# Substitutions in a minibinder against a glutaredoxin family protein

The target is a glutaredoxin family protein from Bacteria candidate phyla.

Target sequence: MSNSTPQIIVYSASWCAFCHAAKQYFDKLGVAYTERDVEQNPQYAEESVEKSGQMGIPVIDINGTVIVGFDRPKIDAALAAAKS

Starting binder sequence: SPELEMMKEMYERIMKGILEFAEKMEKEGFEEERRESMKEVKELSKEAEEEIEKGGEDMERLMRLLERMQRLAFLMLMRLRKLMKEKRKRENQ

Co-folded model of the target and the binder:
Amino acid sequence: MSNSTPQIIVYSASWCAFCHAAKQYFDKLGVAYTERDVEQNPQYAEESVEKSGQMGIPVIDINGTVIVGFDRPKIDAALAAAKS
Amino acid sequence: SPELEMMKEMYERIMKGILEFAEKMEKEGFEEERRESMKEVKELSKEAEEEIEKGGEDMERLMRLLERMQRLAFLMLMRLRKLMKEKRKRENQ
Repeated sequence: MSNSTPQIIVYSASWCAFCHAAKQYFDKLGVAYTERDVEQNPQYAEESVEKSGQMGIPVIDINGTVIVGFDRPKIDAALAAAKS
Repeated sequence: SPELEMMKEMYERIMKGILEFAEKMEKEGFEEERRESMKEVKELSKEAEEEIEKGGEDMERLMRLLERMQRLAFLMLMRLRKLMKEKRKRENQ
């Protein structure tokens, strides 16, 4: 019955081209997200590794579902689940 | 082609980050670590530039090369932070 806005976190950095692509995709969809810049805040880099189990970005957290890389099918599935 | 131009922009963005990390490593006296990191970067950047010169004939290969280079950028950042932490610790002893 209630529509909820998904909580989206994107772990990113300025040099991360695929992070840029992910943010552009969310912008295109009109979906809000919180950016956690791993270059500006070392704790965010640690969080990213802890959540994903790997050394890399982007790491995208949609309502607790952790997606490694700009994986459109998994992102779309997580967004769809958040709407239900 | 718009796809090729987008890939060139991605390449340049990633390389800018890598080169900034390499410059910091050199400045802080981590030359051996800089050389090790740049060894794989040189191989990947050469392959990526060759694909770009071919007009992006194999876009999937170019995308995979960019993903690997971006992963290297993240690894360089984490390594640089560890080296800086260790350096400061030694200097405070």

All structures and binding changes described here come from computation, and none has been measured.

## R13W

What happens when tryptophan replaces Arg13 in the binder's first helix? The candidate ranks worse than the starting design, which remains the baseline. Arginine hydrogen-bonds to the target's Ser14 backbone and lies against Trp15, Ala17 and His20. Tryptophan keeps only His20, and new contacts elsewhere apparently fail to compensate.

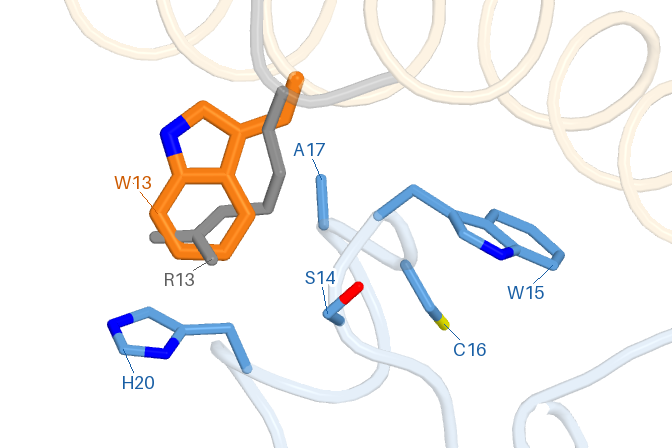
R13W, with the old side chain gray, the new one orange, and target Ser14, Trp15, Ala17 and His20 blue. Only one of the repeated predictions is pictured each time, with dashes for its possible hydrogen bonds; the text goes by what most predictions agree on, which may be fewer bonds.

## M78L

Can leucine stand in for Met78 in the binder's third helix? Predicted binding is far weaker. Methionine reaches target Ala45 and Met55, whereas leucine meets only Met55. Both are hydrophobic, so the longer, unbranched shape probably matters.

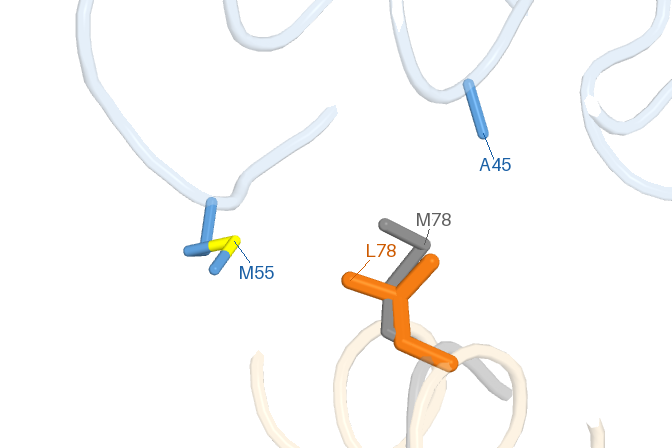
M78L beside target Ala45 and Met55.

## Q70Y+L77E+R81I

How do these substitutions along the third helix fare together? Computed binding drops sharply, and the binder cannot be placed reliably. Its Gln70 and Arg81 normally hydrogen-bond to the target backbone, while Leu77 grazes target Trp15, Val38 and Glu39. Lost bonds or an acid near Glu39 could contribute, but no substitution can be singled out.

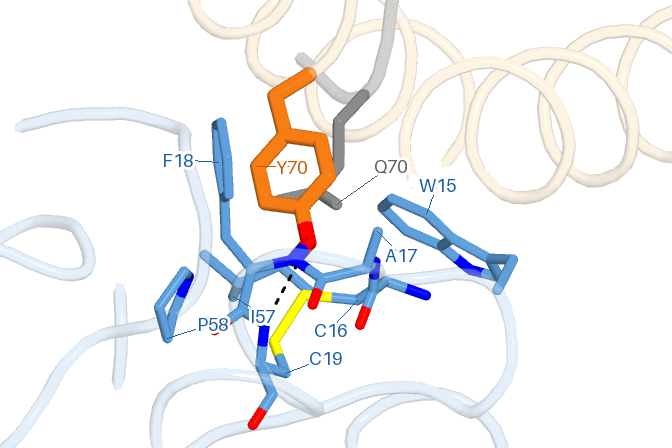
Q70Y among target Trp15, Cys16, Ala17, Phe18 and Ile57.

## F74N

What does asparagine do in place of binder Phe74? It is expected to hurt greatly, leaving the binding arrangement uncertain. The phenyl ring nestles among target Trp15, Val38, Val49, Met55, Gly56 and Ile57, a largely hydrophobic pocket that a small polar amide presumably fills poorly.

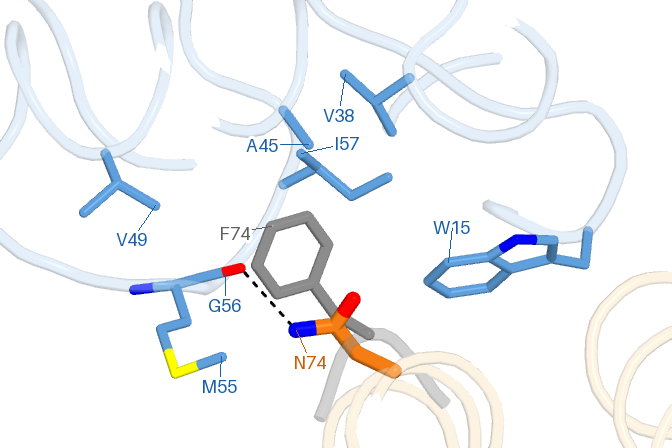
F74N with target Trp15, Val38, Val49, Met55 and Ile57.

## A73S

Does adding a hydroxyl to binder Ala73 matter? Serine is predicted to diminish binding. Either residue touches target Trp15, but binder Gln70 loses its contact with that tryptophan. A nonpolar methyl may be the more suitable neighbour for the ring.

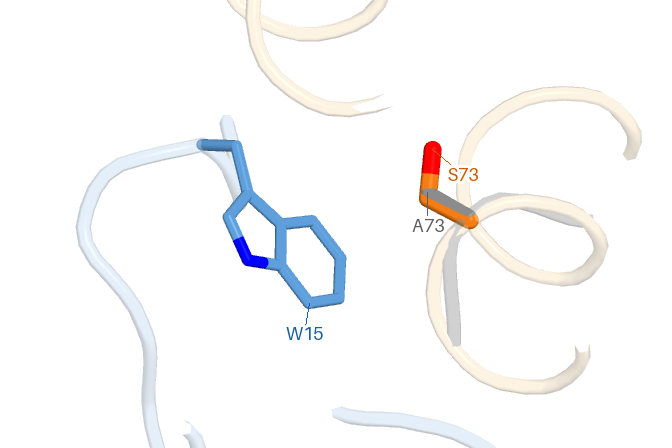
A73S next to target Trp15.

## Q70M

What if binder Gln70 becomes methionine? This candidate ranks far worse. Glutamine hydrogen-bonds to the backbone of target Ala17, Phe18 and Ile57. Methionine still touches Cys16 and Phe18 but makes none of those bonds, suggesting that the site needs a polar partner. Binder Ile14 also loses contact with target Ala17.

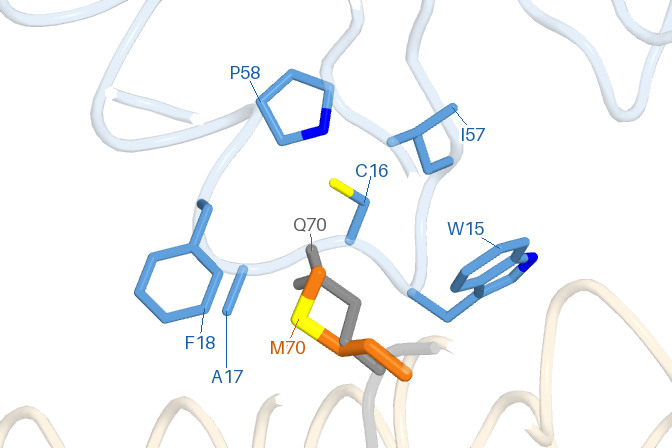
Q70M near target Cys16, Ala17, Phe18 and Ile57.

## M6E

How does glutamate at Met6, early in the binder's first helix, affect things? Computed binding goes up, and M6E joins the baseline. Neither residue touches the target consistently. Binder Arg81 gains packing against target Glu39, but the contacts offer no clear explanation.

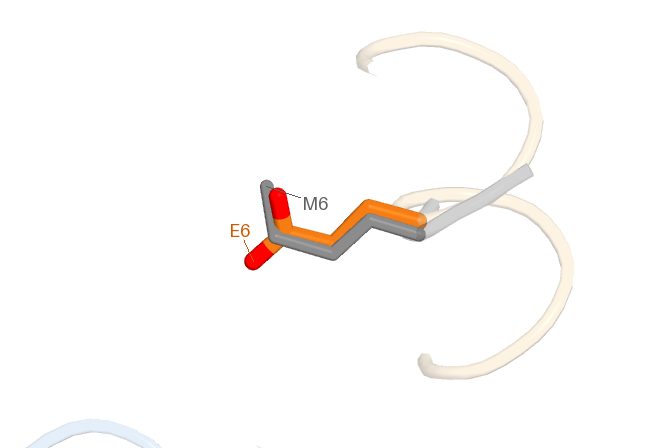
M6E, with no target residue near enough to show.

## R13F

Can phenylalanine take over from binder Arg13? Predicted binding becomes much weaker. The ring only brushes target Trp15 and Ala17, giving up the Ser14 backbone bond and the His20 contact, which probably accounts for part of the drop. Binder Arg71 also loses its hydrogen bond to target Gln54.

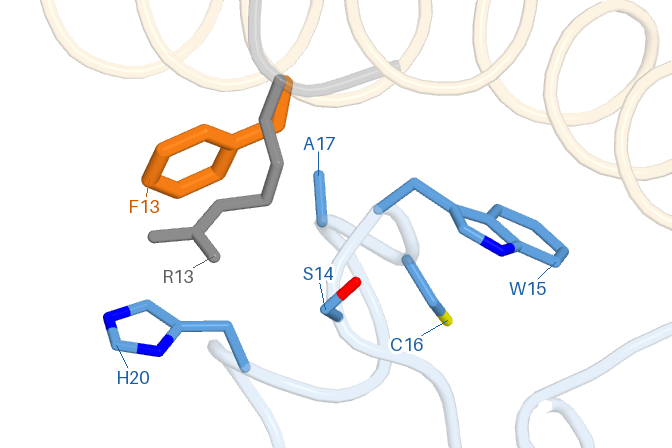
R13F alongside target Ser14, Trp15, Ala17 and His20.

## E67K+A73F+F74A

Suppose binder Glu67 becomes lysine while Ala73 and Phe74 trade side chains: what follows? The combination ranks far worse and yields no dependable bound structure. Removing the ring from the target's hydrophobic pocket is a plausible cause, though added bulk beside target Trp15 or the reversed charge near Phe18 could contribute.

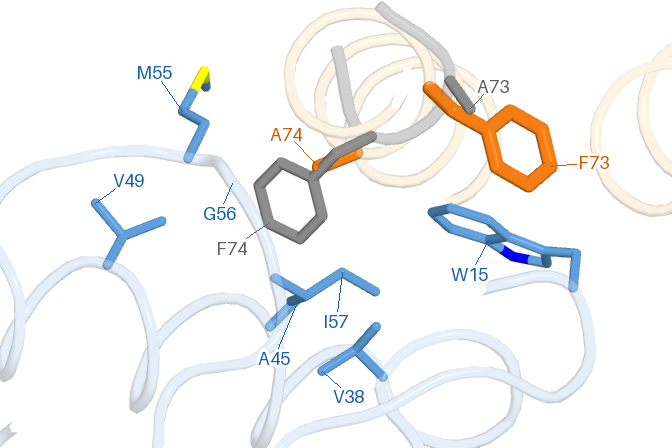
F74A and A73F with target Trp15, Val38, Met55 and Ile57.

## R13W+E67K+Q70N

What comes of combining tryptophan at binder position 13, lysine at 67 and asparagine at 70? The set is predicted to boost binding and becomes the baseline, with M6E retained. Asn70, a shorter amide, preserves the bonds to the target's Ala17 and Ile57 backbone. Lys67 rests on target Phe18 as glutamate does, Trp13 meets target Ser14, Ala17 and His20, and binder Leu77 gains contact with target Glu39.

R13W alone ranks worse in the starting design, so either its effect depends on context or its companions outweigh it. The gain can be credited only to the set.

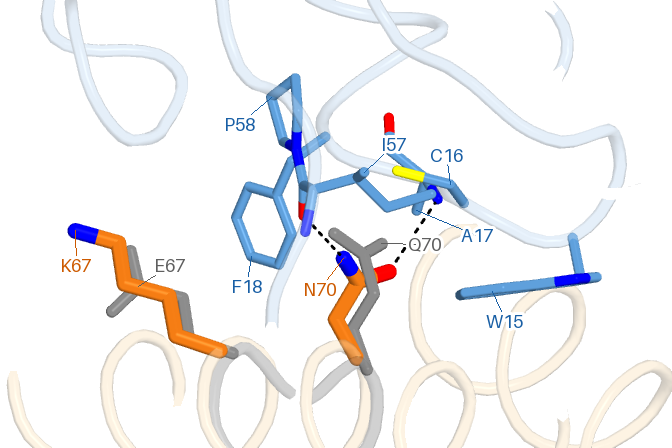
Q70N and E67K near target Cys16, Ala17, Phe18 and Ile57.

## R81I

What does isoleucine at binder Arg81 do on its own? Computed binding holds about level, and the baseline keeps arginine. The bonds to the target's Val38 and Glu39 backbone disappear, while contact with Pro42 survives. A new salt bridge from binder Lys85 to target Glu46 may offset the loss.

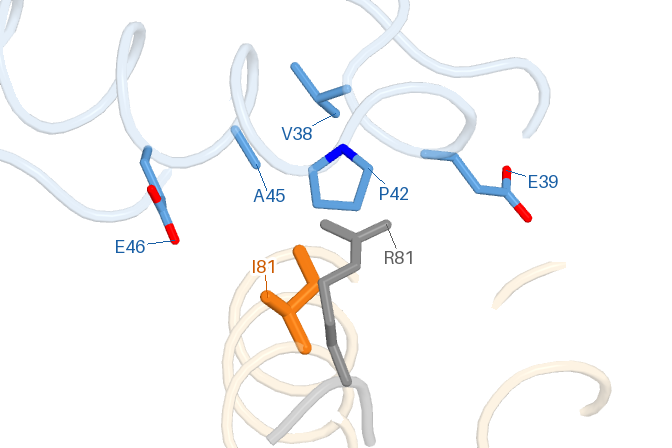
R81I with target Val38, Glu39, Pro42 and Glu46.

## F74I

Will isoleucine serve in place of binder Phe74? It is predicted to diminish binding severely, and no trustworthy placement emerges. Hydrophobicity alone seems insufficient: a short, branched side chain probably cannot span the pocket between target Trp15 and Met55 as a flat ring does.

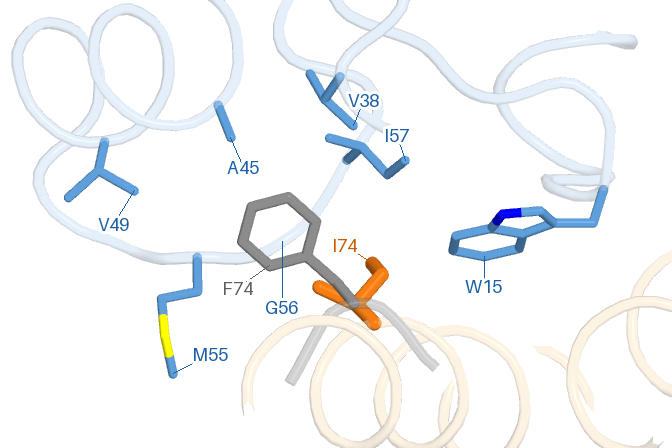
F74I amid target Trp15, Val38, Val49, Met55 and Ile57.

## K67M

How does methionine compare with binder Lys67? The two rank about equally, so lysine stays. Each leans on target Phe18, as does the original glutamate, suggesting that this contact relies on the side chain's hydrocarbon portion more than its charge.

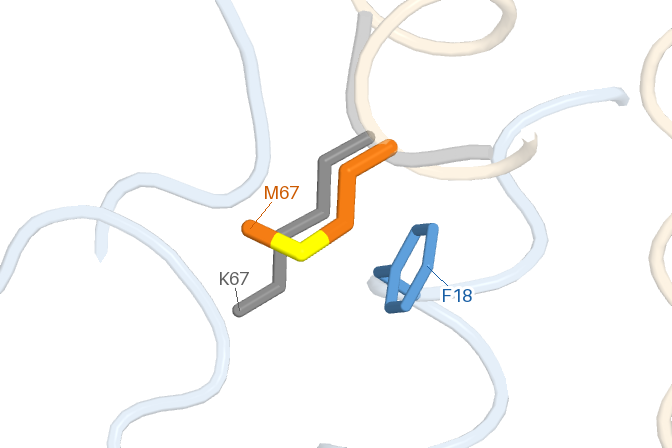
K67M beside target Phe18.

## F74W

And what about tryptophan for binder Phe74? Predicted binding is essentially unchanged, and phenylalanine is retained. The larger ring keeps most pocket contacts but misses target Trp15, while binder Leu75 loses target Met55. The pocket appears to accept either aromatic without rewarding extra size.

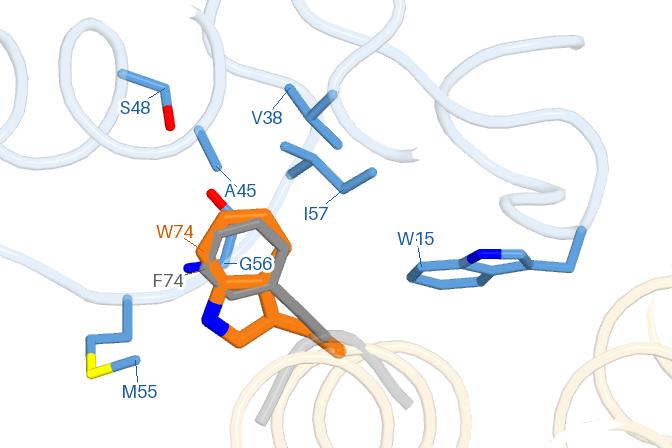
F74W with target Trp15, Val38, Ala45, Met55 and Ile57.

## I14F

What happens when Ile14, in the binder's first helix, becomes phenylalanine? Computed binding falls steeply. Isoleucine touches just target Ala17, and the ring adds Trp15, Cys16 and Phe18. However, binder Leu66 loses target Phe18, and binder Asn70 loses its Cys16 contact and Ala17 backbone bond. The added bulk seems to displace valuable neighbours.

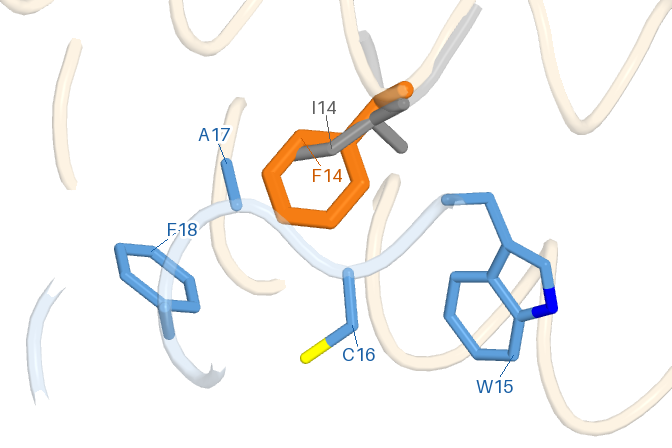
I14F against target Trp15, Cys16, Ala17 and Phe18.

## E20K

Does switching binder Glu20 to lysine make a difference? It is expected to help, and E20K enters the baseline. Glutamate at this first-helix position has no lasting target contact, and in the starting design it sits near the similarly charged target Glu39. Lysine forms a salt bridge with Glu39, the likely source of the gain.

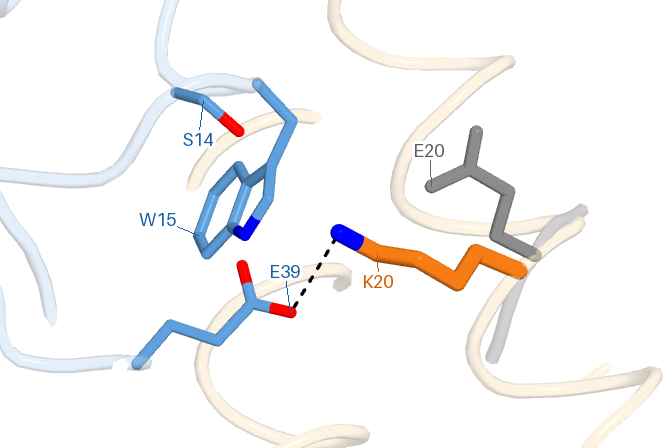
E20K with target Ser14, Trp15 and Glu39.

## R81F

How does phenylalanine fare at binder Arg81? The candidate ranks roughly level with the baseline and is not carried forward. The ring lies against target Glu39, Pro42 and Ala45, perhaps making up for arginine's backbone bonds, although binder Phe74 loses contact with target Trp15.

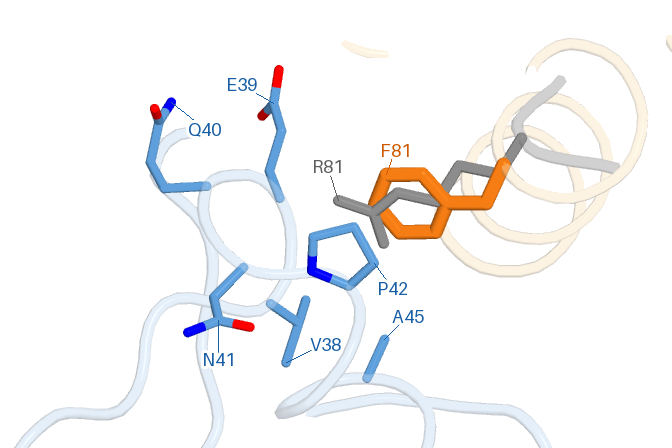
R81F near target Val38, Glu39, Pro42 and Ala45.

## R81A

What if binder Arg81 becomes alanine? Predicted binding is weaker, so arginine stays. Alanine keeps no stable hold on target Val38, Glu39 or Pro42. Binder Phe74 again loses target Trp15, but R81F tolerates that, so the missing contacts at position 81 are the likelier cause.

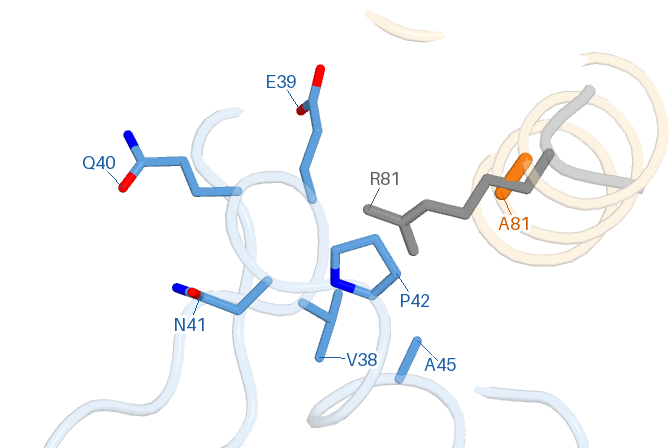
R81A beside target Val38, Glu39 and Pro42.

## M6E+R13W+E20K+E67K+Q70N

The best design overall carries these substitutions and ranks far better than the start, with a confidently predicted interface.

Final binder sequence: SPELEEMKEMYEWIMKGILKFAEKMEKEGFEEERRESMKEVKELSKEAEEEIEKGGEDMERLMRLLKRMNRLAFLMLMRLRKLMKEKRKRENQ

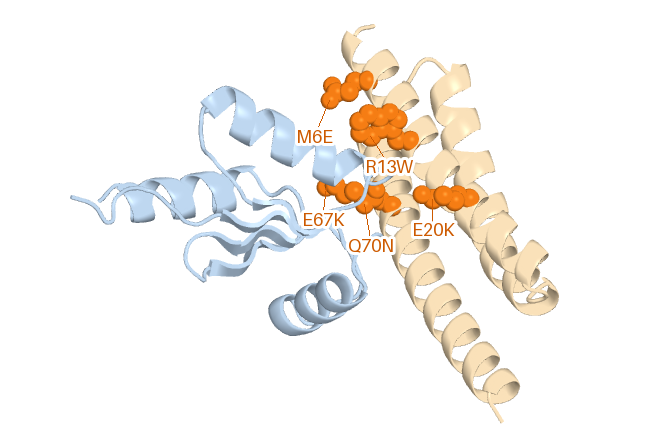
The final complex, with the target pale blue, the binder pale orange and the substituted side chains as orange spheres.

So what does this target want from a binder? The predictions favor an aromatic ring at binder position 74, filling the pocket lined by target Val38, Val49, Met55 and Ile57, and an amide at 70 that bonds to the target's Ala17 and Ile57 backbone. Nearby, they prefer alanine at 73 and methionine's reach at 78. Binder Met10, Ile14, Met63 and Leu66 supply hydrophobic cover for target Ala17 and Phe18.

Around this core, the predictions favor lysine at binder position 20, facing target Glu39, and a side chain at 81 large enough to reach target Pro42. Lysine and methionine serve equally at 67. Binder Glu6 is favored for unclear reasons, and Trp13 is supported only alongside Lys67 and Asn70.

The choices to avoid, by the same predictions, are non-aromatic residues at 74, methionine at 70, leucine at 78, serine at 73, alanine at 81, and phenylalanine at 13 or 14.